# Designing a nanobody against a PAAR motif protein

Our target was a PAAR motif protein from Pseudomonadota.

Target sequence: MHRPVIVLNDPTSHGGKVMTASSSMEIDGMPVALLHDLVSCPKHGPNKIIECDVGYQEGGRGVVVHYCKTECGAVVRATQTAVDF

Starting nanobody, numbered sequentially along the chain: QVQLVESGGGLVQAGGSLRLSCAASRRLSSNADMAWFRQAPGKEREFVAKINLRYGLTTYGDSVKGRFTISRDKGKNTVYLQMDSLKPEDTAVYYCAASESGWDEKKPSSFDYWGQGTQVTVSS

A model of the two together, with the target as the first chain:
């Protein structure tokens, strides 16, 4: 089972949310976030996601998954669930 | 190394639906993409849809977004293209393609494996 992907509006551990999801990819109609997409943060202001799955990339930017870190020290939390077929 | 076999093509009236299938001869890597392209006579191959087998992430060409749905069945190494609200402009040979690179691309040159194609004809 893999870590679920992060989509637009997914929450962060600091009470923020994913503000941009710049990929051309979707899951369940929701756009998927890539490395360096932005999160909001109530305490630290907007900042970048700095971790990704390096094994799957679009334009050199890897797909962001559950628990990837942000610049301000938050983690992003997926609302999508991993599906195991 | 990998054989891709398309099925499900045929003749259908405008406004109708078809479902294409593409079976791979072995399990592809978890990072693999499977895609549908199409080619009408005298035209270049056009990207239709792509799905990543690890995450289920999908991408659609602008001309088919909202009408076509790509899906997968991991247990059978098969992907599907559900084509709804078909138009005469959708008439083409539809090709299945696959890439195991882990790099999300929509160009034909980025795909290592190709099927022989299945004809879809949409009559007005």

All the structures and outcomes here were predicted by a model, and none was measured in an experiment.

## 1. N52->M

We began in the binder's CDR2 with N52->M, and the modelled interface deteriorated. Methionine lay against target Y56, just as asparagine had, and binder R54 now touched that tyrosine too. But binder D33 lost both its hydrogen bond and its packing with Y56. The longer side chain may have disturbed a close-fitting polar arrangement around the ring. We kept the starting nanobody as the parent sequence.

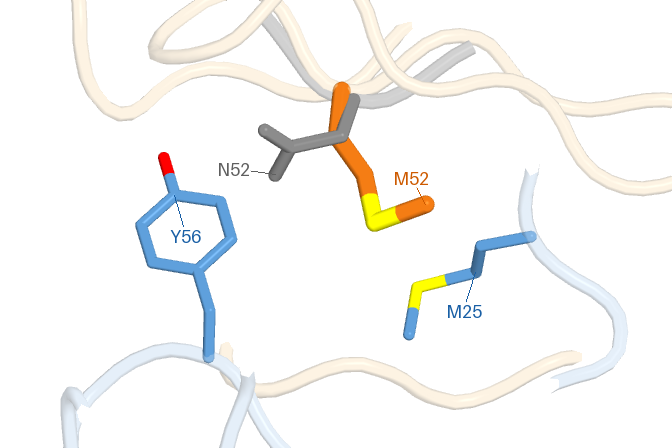
N52->M near target M25 and Y56, with the old side chain in gray, the new one in orange and target residues in blue. The close-ups each come from a single predicted structure, whose polar contacts are dashed; a bond that most other predictions lack is treated as absent in the text.

## 2. Y55->N

With Y55->N, further along CDR2, the design was predicted to bind more weakly. The tyrosine had nestled among target H2, V5, Y56 and V65 while hydrogen-bonding to target D53. The model could not place the asparagine reliably, so we had no new contacts to compare. Presumably a small amide could not cover that largely nonpolar patch. Y55 stayed.

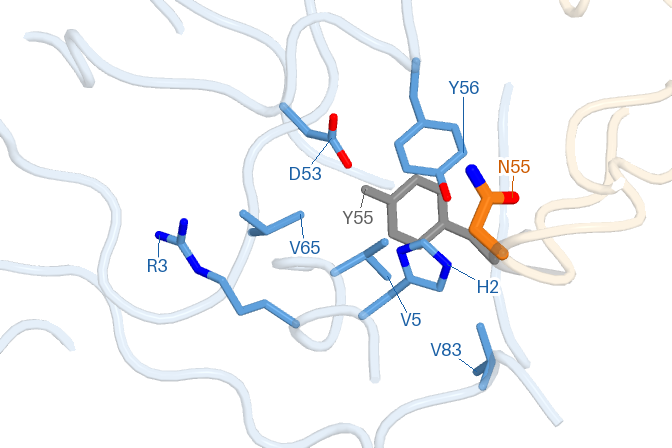
Y55->N among target H2, V5, D53, Y56 and V65.

## 3. K106->R

In CDR3, K106->R left predicted binding about the same. Lysine had only grazed target S24, whereas arginine hydrogen-bonded to it and formed a salt bridge with target E58. Meanwhile, binder T59 lost its packing against S24. Why no gain? Polar groups must give up water to pair with each other, and that cost may have cancelled the benefit. The parent sequence kept its lysine.

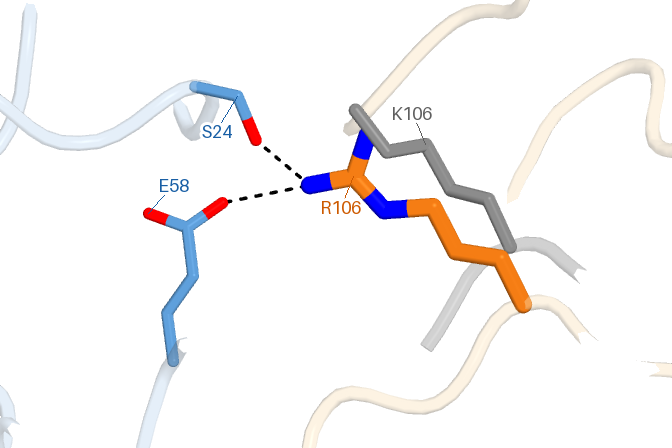
K106->R beside target S24 and E58.

## 4. W103->P

Next came W103->P in the same loop, and the design was about as likely to bind as the parent sequence, by the model. Tryptophan had rested against target Q57, which proline hardly reached. Since so large a ring could go without a clear penalty, it was probably contributing little overall. We did not carry the proline forward.

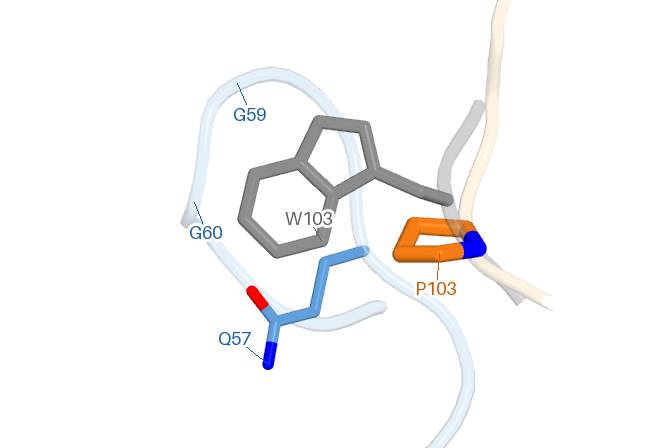
W103->P near target Q57, G59 and G60.

## 5. Y55->E and D104->M

Pairing Y55->E in CDR2 with D104->M in CDR3 made the nanobody less likely to bind, by the model. Glutamate touched and hydrogen-bonded to target H2, but gave up the tyrosine's contacts with target V5, D53, Y56 and V65. The binder's aspartate had lain against target M25, Y56 and E58, with a backbone hydrogen bond to target Q57. Methionine merely brushed Q57.

Removing a negative charge near target E58 might have eased some repulsion, but both positions lost contacts, and either could explain the result. Neither replacement was kept.

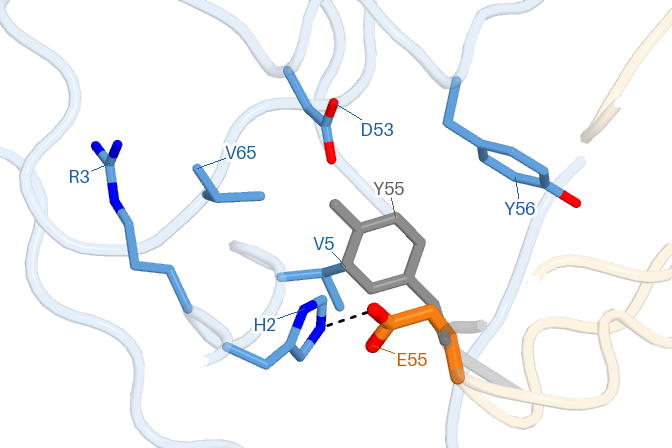
Y55->E with target H2, V5, D53, Y56 and V65.

## 6. G102->W

The modelled interface was essentially unchanged in quality after G102->W in CDR3. Glycine had made a backbone-to-backbone hydrogen bond with target Q57. Tryptophan lost that bond and leaned on target G55 instead. This looked like an even trade of a hydrogen bond for surface contact, and glycine remained.

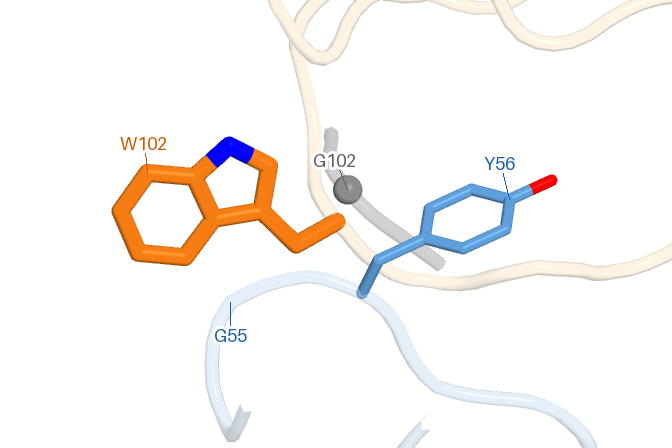
G102->W beside target G55 and Y56.

## 7. T58->Y

Back in CDR2 we had T58->Y, and the modelled interface improved. Threonine had been attached through its backbone, which hydrogen-bonded to the backbone of target E26. Tyrosine preserved that bond, laid its ring against target E26 and I27, and added a hydrogen bond to the backbone of target G29.

The likely lesson was that a position already anchored by its main chain could put a longer side chain to work on nearby surface. This design became the parent sequence.

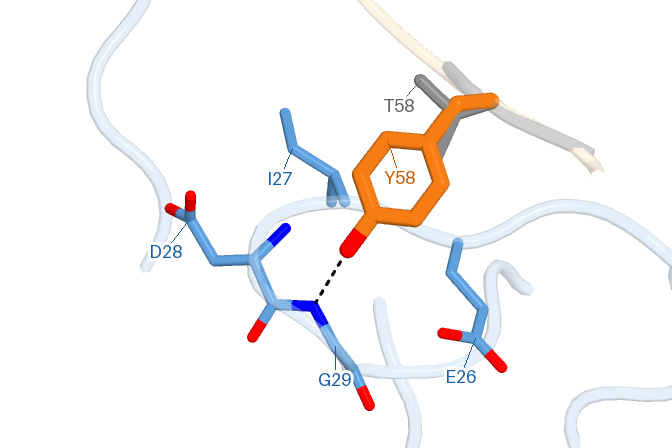
T58->Y alongside target E26, I27, D28 and G29.

## 8. L57->N

Next door, L57->N gave a design predicted to bind far more weakly. Leucine had sat in a hydrophobic cluster formed by target V5, M25, I27, V32 and V63. Of these, asparagine retained only M25, although it found a hydrogen bond to target Y56. The two side chains are similar in size, which pointed to polarity as the problem: an amide is costly to bury among nonpolar groups. We kept leucine.

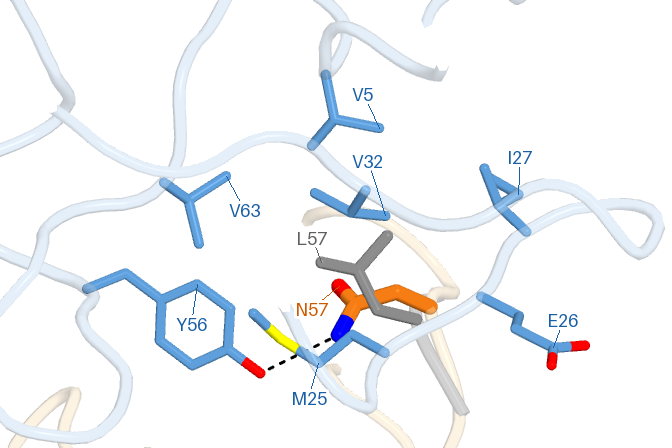
L57->N among target V5, M25, I27, V32, Y56 and V63.

## 9. Y55->F and G102->D

When Y55->F in CDR2 came with G102->D in CDR3, the modelled interface deteriorated. Phenylalanine still met target V5, Y56 and V65, but it lost contact with target H2 and had no hydroxyl to offer target D53. The new aspartate preserved the backbone bond to target Q57 and also touched target G55.

The missing hydroxyl was a plausible cause, though the added charge or reduced flexibility in CDR3 could also have mattered. Both replacements were dropped.

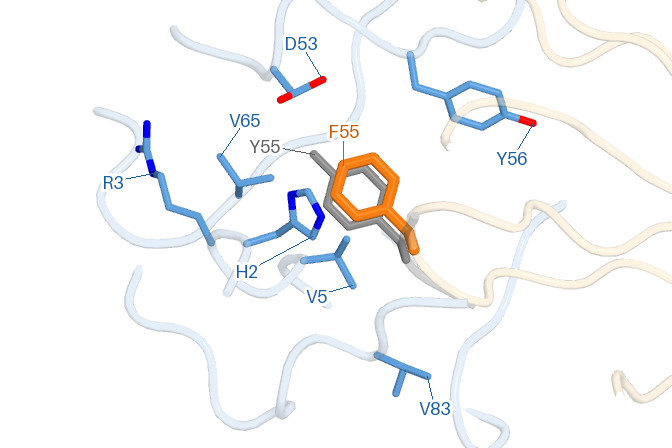
Y55->F surrounded by target H2, V5, D53, Y56 and V65.

## 10. R27->I and N52->Y

A design combining R27->I in CDR1 and N52->Y in CDR2 was far less likely to bind, by the model. In the parent sequence, the arginine had hydrogen-bonded to the backbone of target F85, and the asparagine had touched target Y56. Neither new residue could be positioned with confidence. Crowding at binder position 52 would fit the earlier methionine result, but we could not separate that from the loss of the arginine. The parent sequence stood.

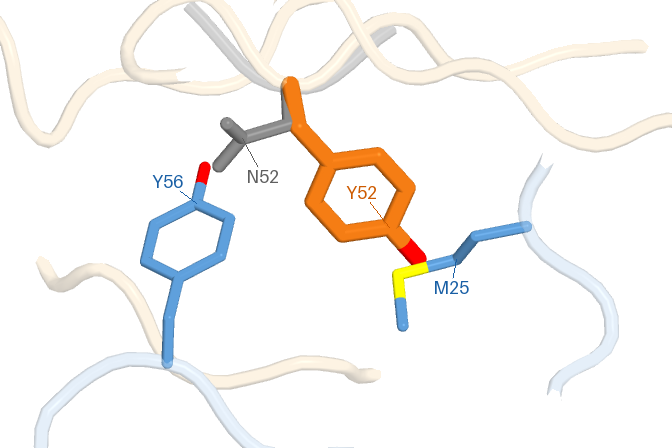
N52->Y near target M25 and Y56.

## 11. Y58->T and K107->E

Then came Y58->T in CDR2 with K107->E in CDR3, and predicted binding weakened. Threonine held the backbone bond to target E26 but surrendered the ring's packing with target E26 and I27, along with the bond to target G29. Binder position 107 made no lasting contact as either lysine or glutamate.

Design 7 had already isolated the tyrosine's benefit, so its removal was the simplest explanation, although the charge reversal may have contributed. We retained Y58 and K107 in the binder.

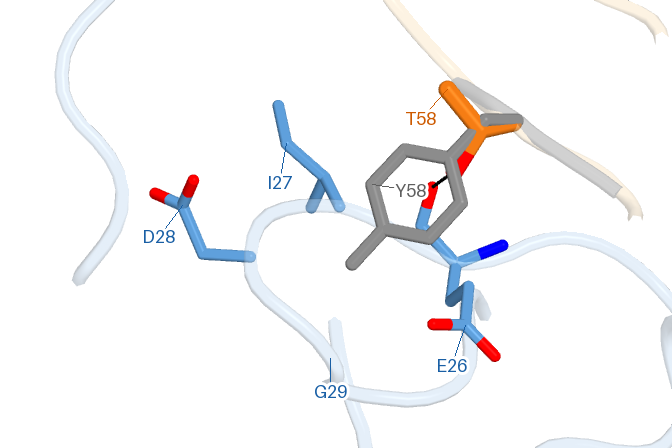
Y58->T next to target E26, I27, D28 and G29.

## 12. D33->E

D33->E lengthened a CDR1 side chain by one methylene, and the modelled interface deteriorated sharply. Both aspartate and glutamate touched target Y56 and hydrogen-bonded to it, so the contacts did not explain the drop. Perhaps the longer chain could make the same bond only under strain. Aspartate stayed, and we saw that conserving charge was no guarantee of a small effect.

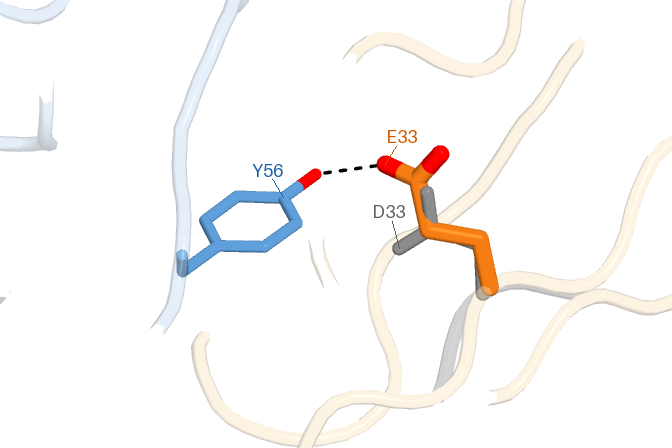
D33->E beside target Y56.

## 13. W103->K

With W103->K in CDR3, the nanobody was predicted to bind more tightly. Tryptophan had been lying against target Q57 and G60, while lysine only skimmed target Y56 and Q57. Its neighbour, binder D104, gained a hydrogen bond to target S24 and stopped packing against Y56.

Lysine's own contacts did not account for the gain. Nor did simply removing the ring, since proline had made no difference earlier. A flexible, water-loving side chain may have let the loop settle more favorably. We carried K103 into the parent sequence.

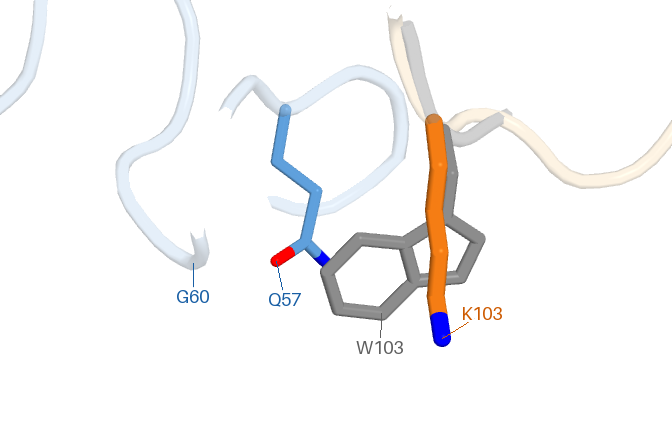
W103->K near target Q57 and G60.

## 14. L53->Y and Y55->V

The CDR2 pair L53->Y and Y55->V was predicted to bind much more weakly. Leucine had touched target F85, but the tyrosine replacing it found no stable partner. At binder position 55, valine made only glancing contact with target H2, V5 and I27, in place of the ring's broad packing and its bond to target D53. Binder K65 also lost a salt bridge to target E26.

The result fitted the other losses of binder Y55, though position 53 may have shared the blame. We kept neither replacement.

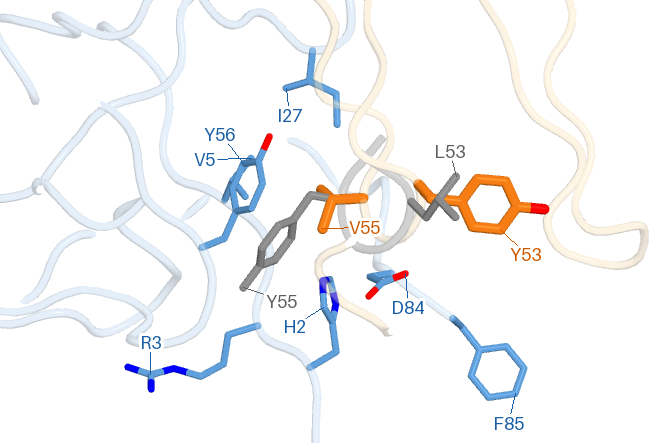
Y55->V and L53->Y with target H2, V5, I27, Y56 and F85.

## 15. D33->T and D104->Y

Together, D33->T in CDR1 and D104->Y in CDR3 left the design much less likely to bind, by the model. Threonine lost the aspartate's hold on target Y56. In CDR3, tyrosine maintained the packing with target M25 and E58 and the backbone bond to target Q57, but lost the hydrogen bond to target S24.

Design 12 made binder position 33 a natural suspect, without proving the case. Any relief of charge repulsion near E58 was apparently outweighed, and both aspartates remained.

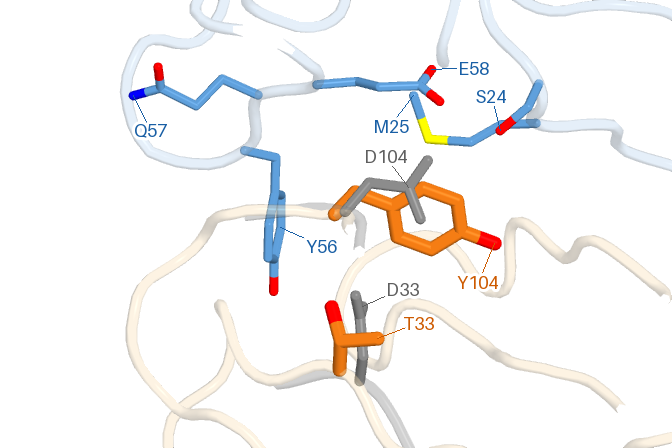
D104->Y and D33->T with target S24, M25, Y56, Q57 and E58.

## 16. K50->W

After K50->W at the start of CDR2, the modelled interface deteriorated markedly. Lysine had scarcely reached target Y56, whereas tryptophan pressed against both that ring and target M25. Elsewhere, however, binder L57 lost contact with target V63, binder K65 lost its salt bridge to target E26, and binder G102 lost its backbone bond to target Q57. The bulky ring may have acted as a wedge between the proteins. Lysine stayed.

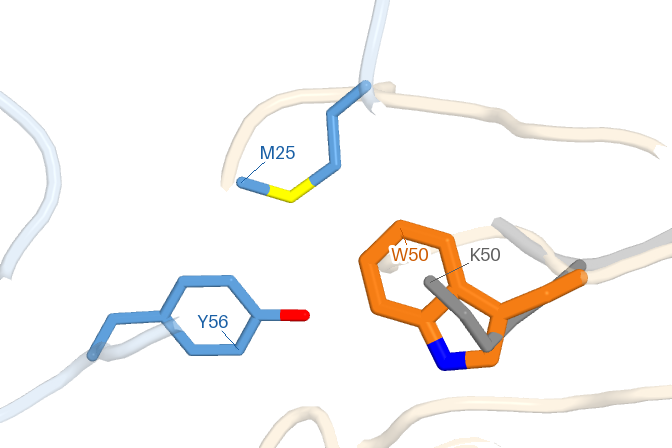
K50->W beside target M25 and Y56.

## 17. R54->L and L57->V

The CDR2 replacements R54->L and L57->V made the design more likely to bind, by the model. Leucine still rested on target H2, but the backbone hydrogen bond to H2 and the arginine's salt bridge with target D53 were gone. Valine stayed against target V5, M25 and V32 while letting go of target I27 and V63.

Those losses offered no explanation for the gain, and neither replacement was tested alone. Unlike the earlier asparagine, valine did keep binder position 57 nonpolar, which probably made it compatible with the cluster. Both replacements were carried forward.

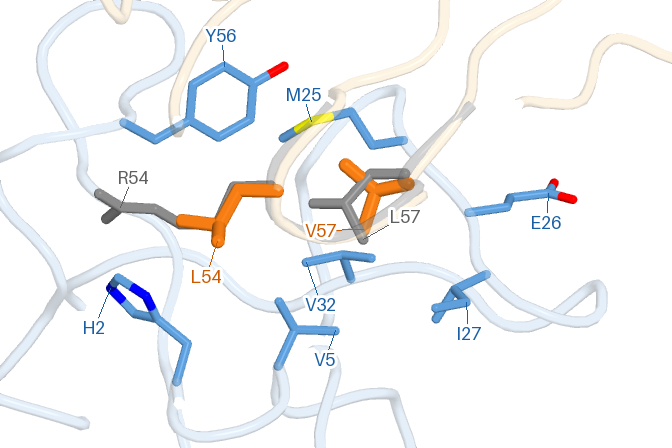
L57->V and R54->L with target H2, V5, M25, I27 and V32.

## What the predictions favored

The best design carried R54->L, L57->V, T58->Y and W103->K. It was predicted to bind far more tightly than the starting nanobody, and its interface was modelled with confidence.

Final sequence: QVQLVESGGGLVQAGGSLRLSCAASRRLSSNADMAWFRQAPGKEREFVAKINLLYGVYTYGDSVKGRFTISRDKGKNTVYLQMDSLKPEDTAVYYCAASESGKDEKKPSSFDYWGQGTQVTVSS

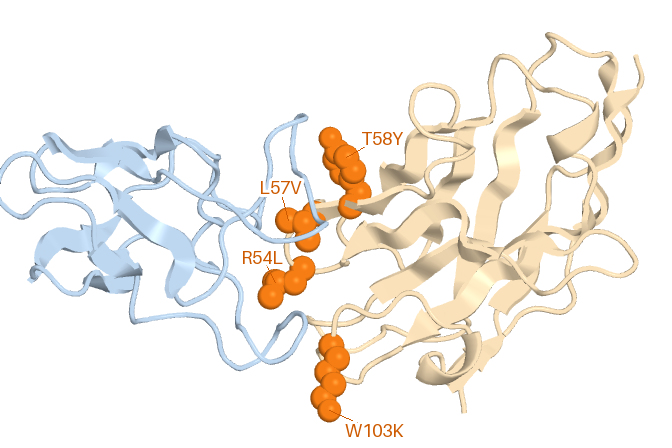
The final complex, with the target in pale blue, the binder in pale orange and side chains that differ from the start as orange spheres.

So what did this target want? The predictions favored a CDR2 that covered the hydrophobic surface around target V5, M25, V32 and V65. In the binder, that meant a nonpolar residue at 57 and tyrosine at 55, whose hydroxyl could reach target D53. Valine at 57 was favored in combination with leucine at 54. Another tyrosine, at binder position 58, extended the interface over target E26, I27 and G29.

Around target Y56, the model preferred the binder's short polar D33 and N52. In CDR3, G102 and D104 held target Q57 through their backbones, and lysine was favored between them despite making little contact.

The replacements to avoid, by these predictions, were those that removed the binder's tyrosines at 55 and 58, made 57 polar, altered D33, or added bulk at 50 or 52. Extra contacts alone were a poor guide: they helped most clearly at binder position 58, where the existing ones survived.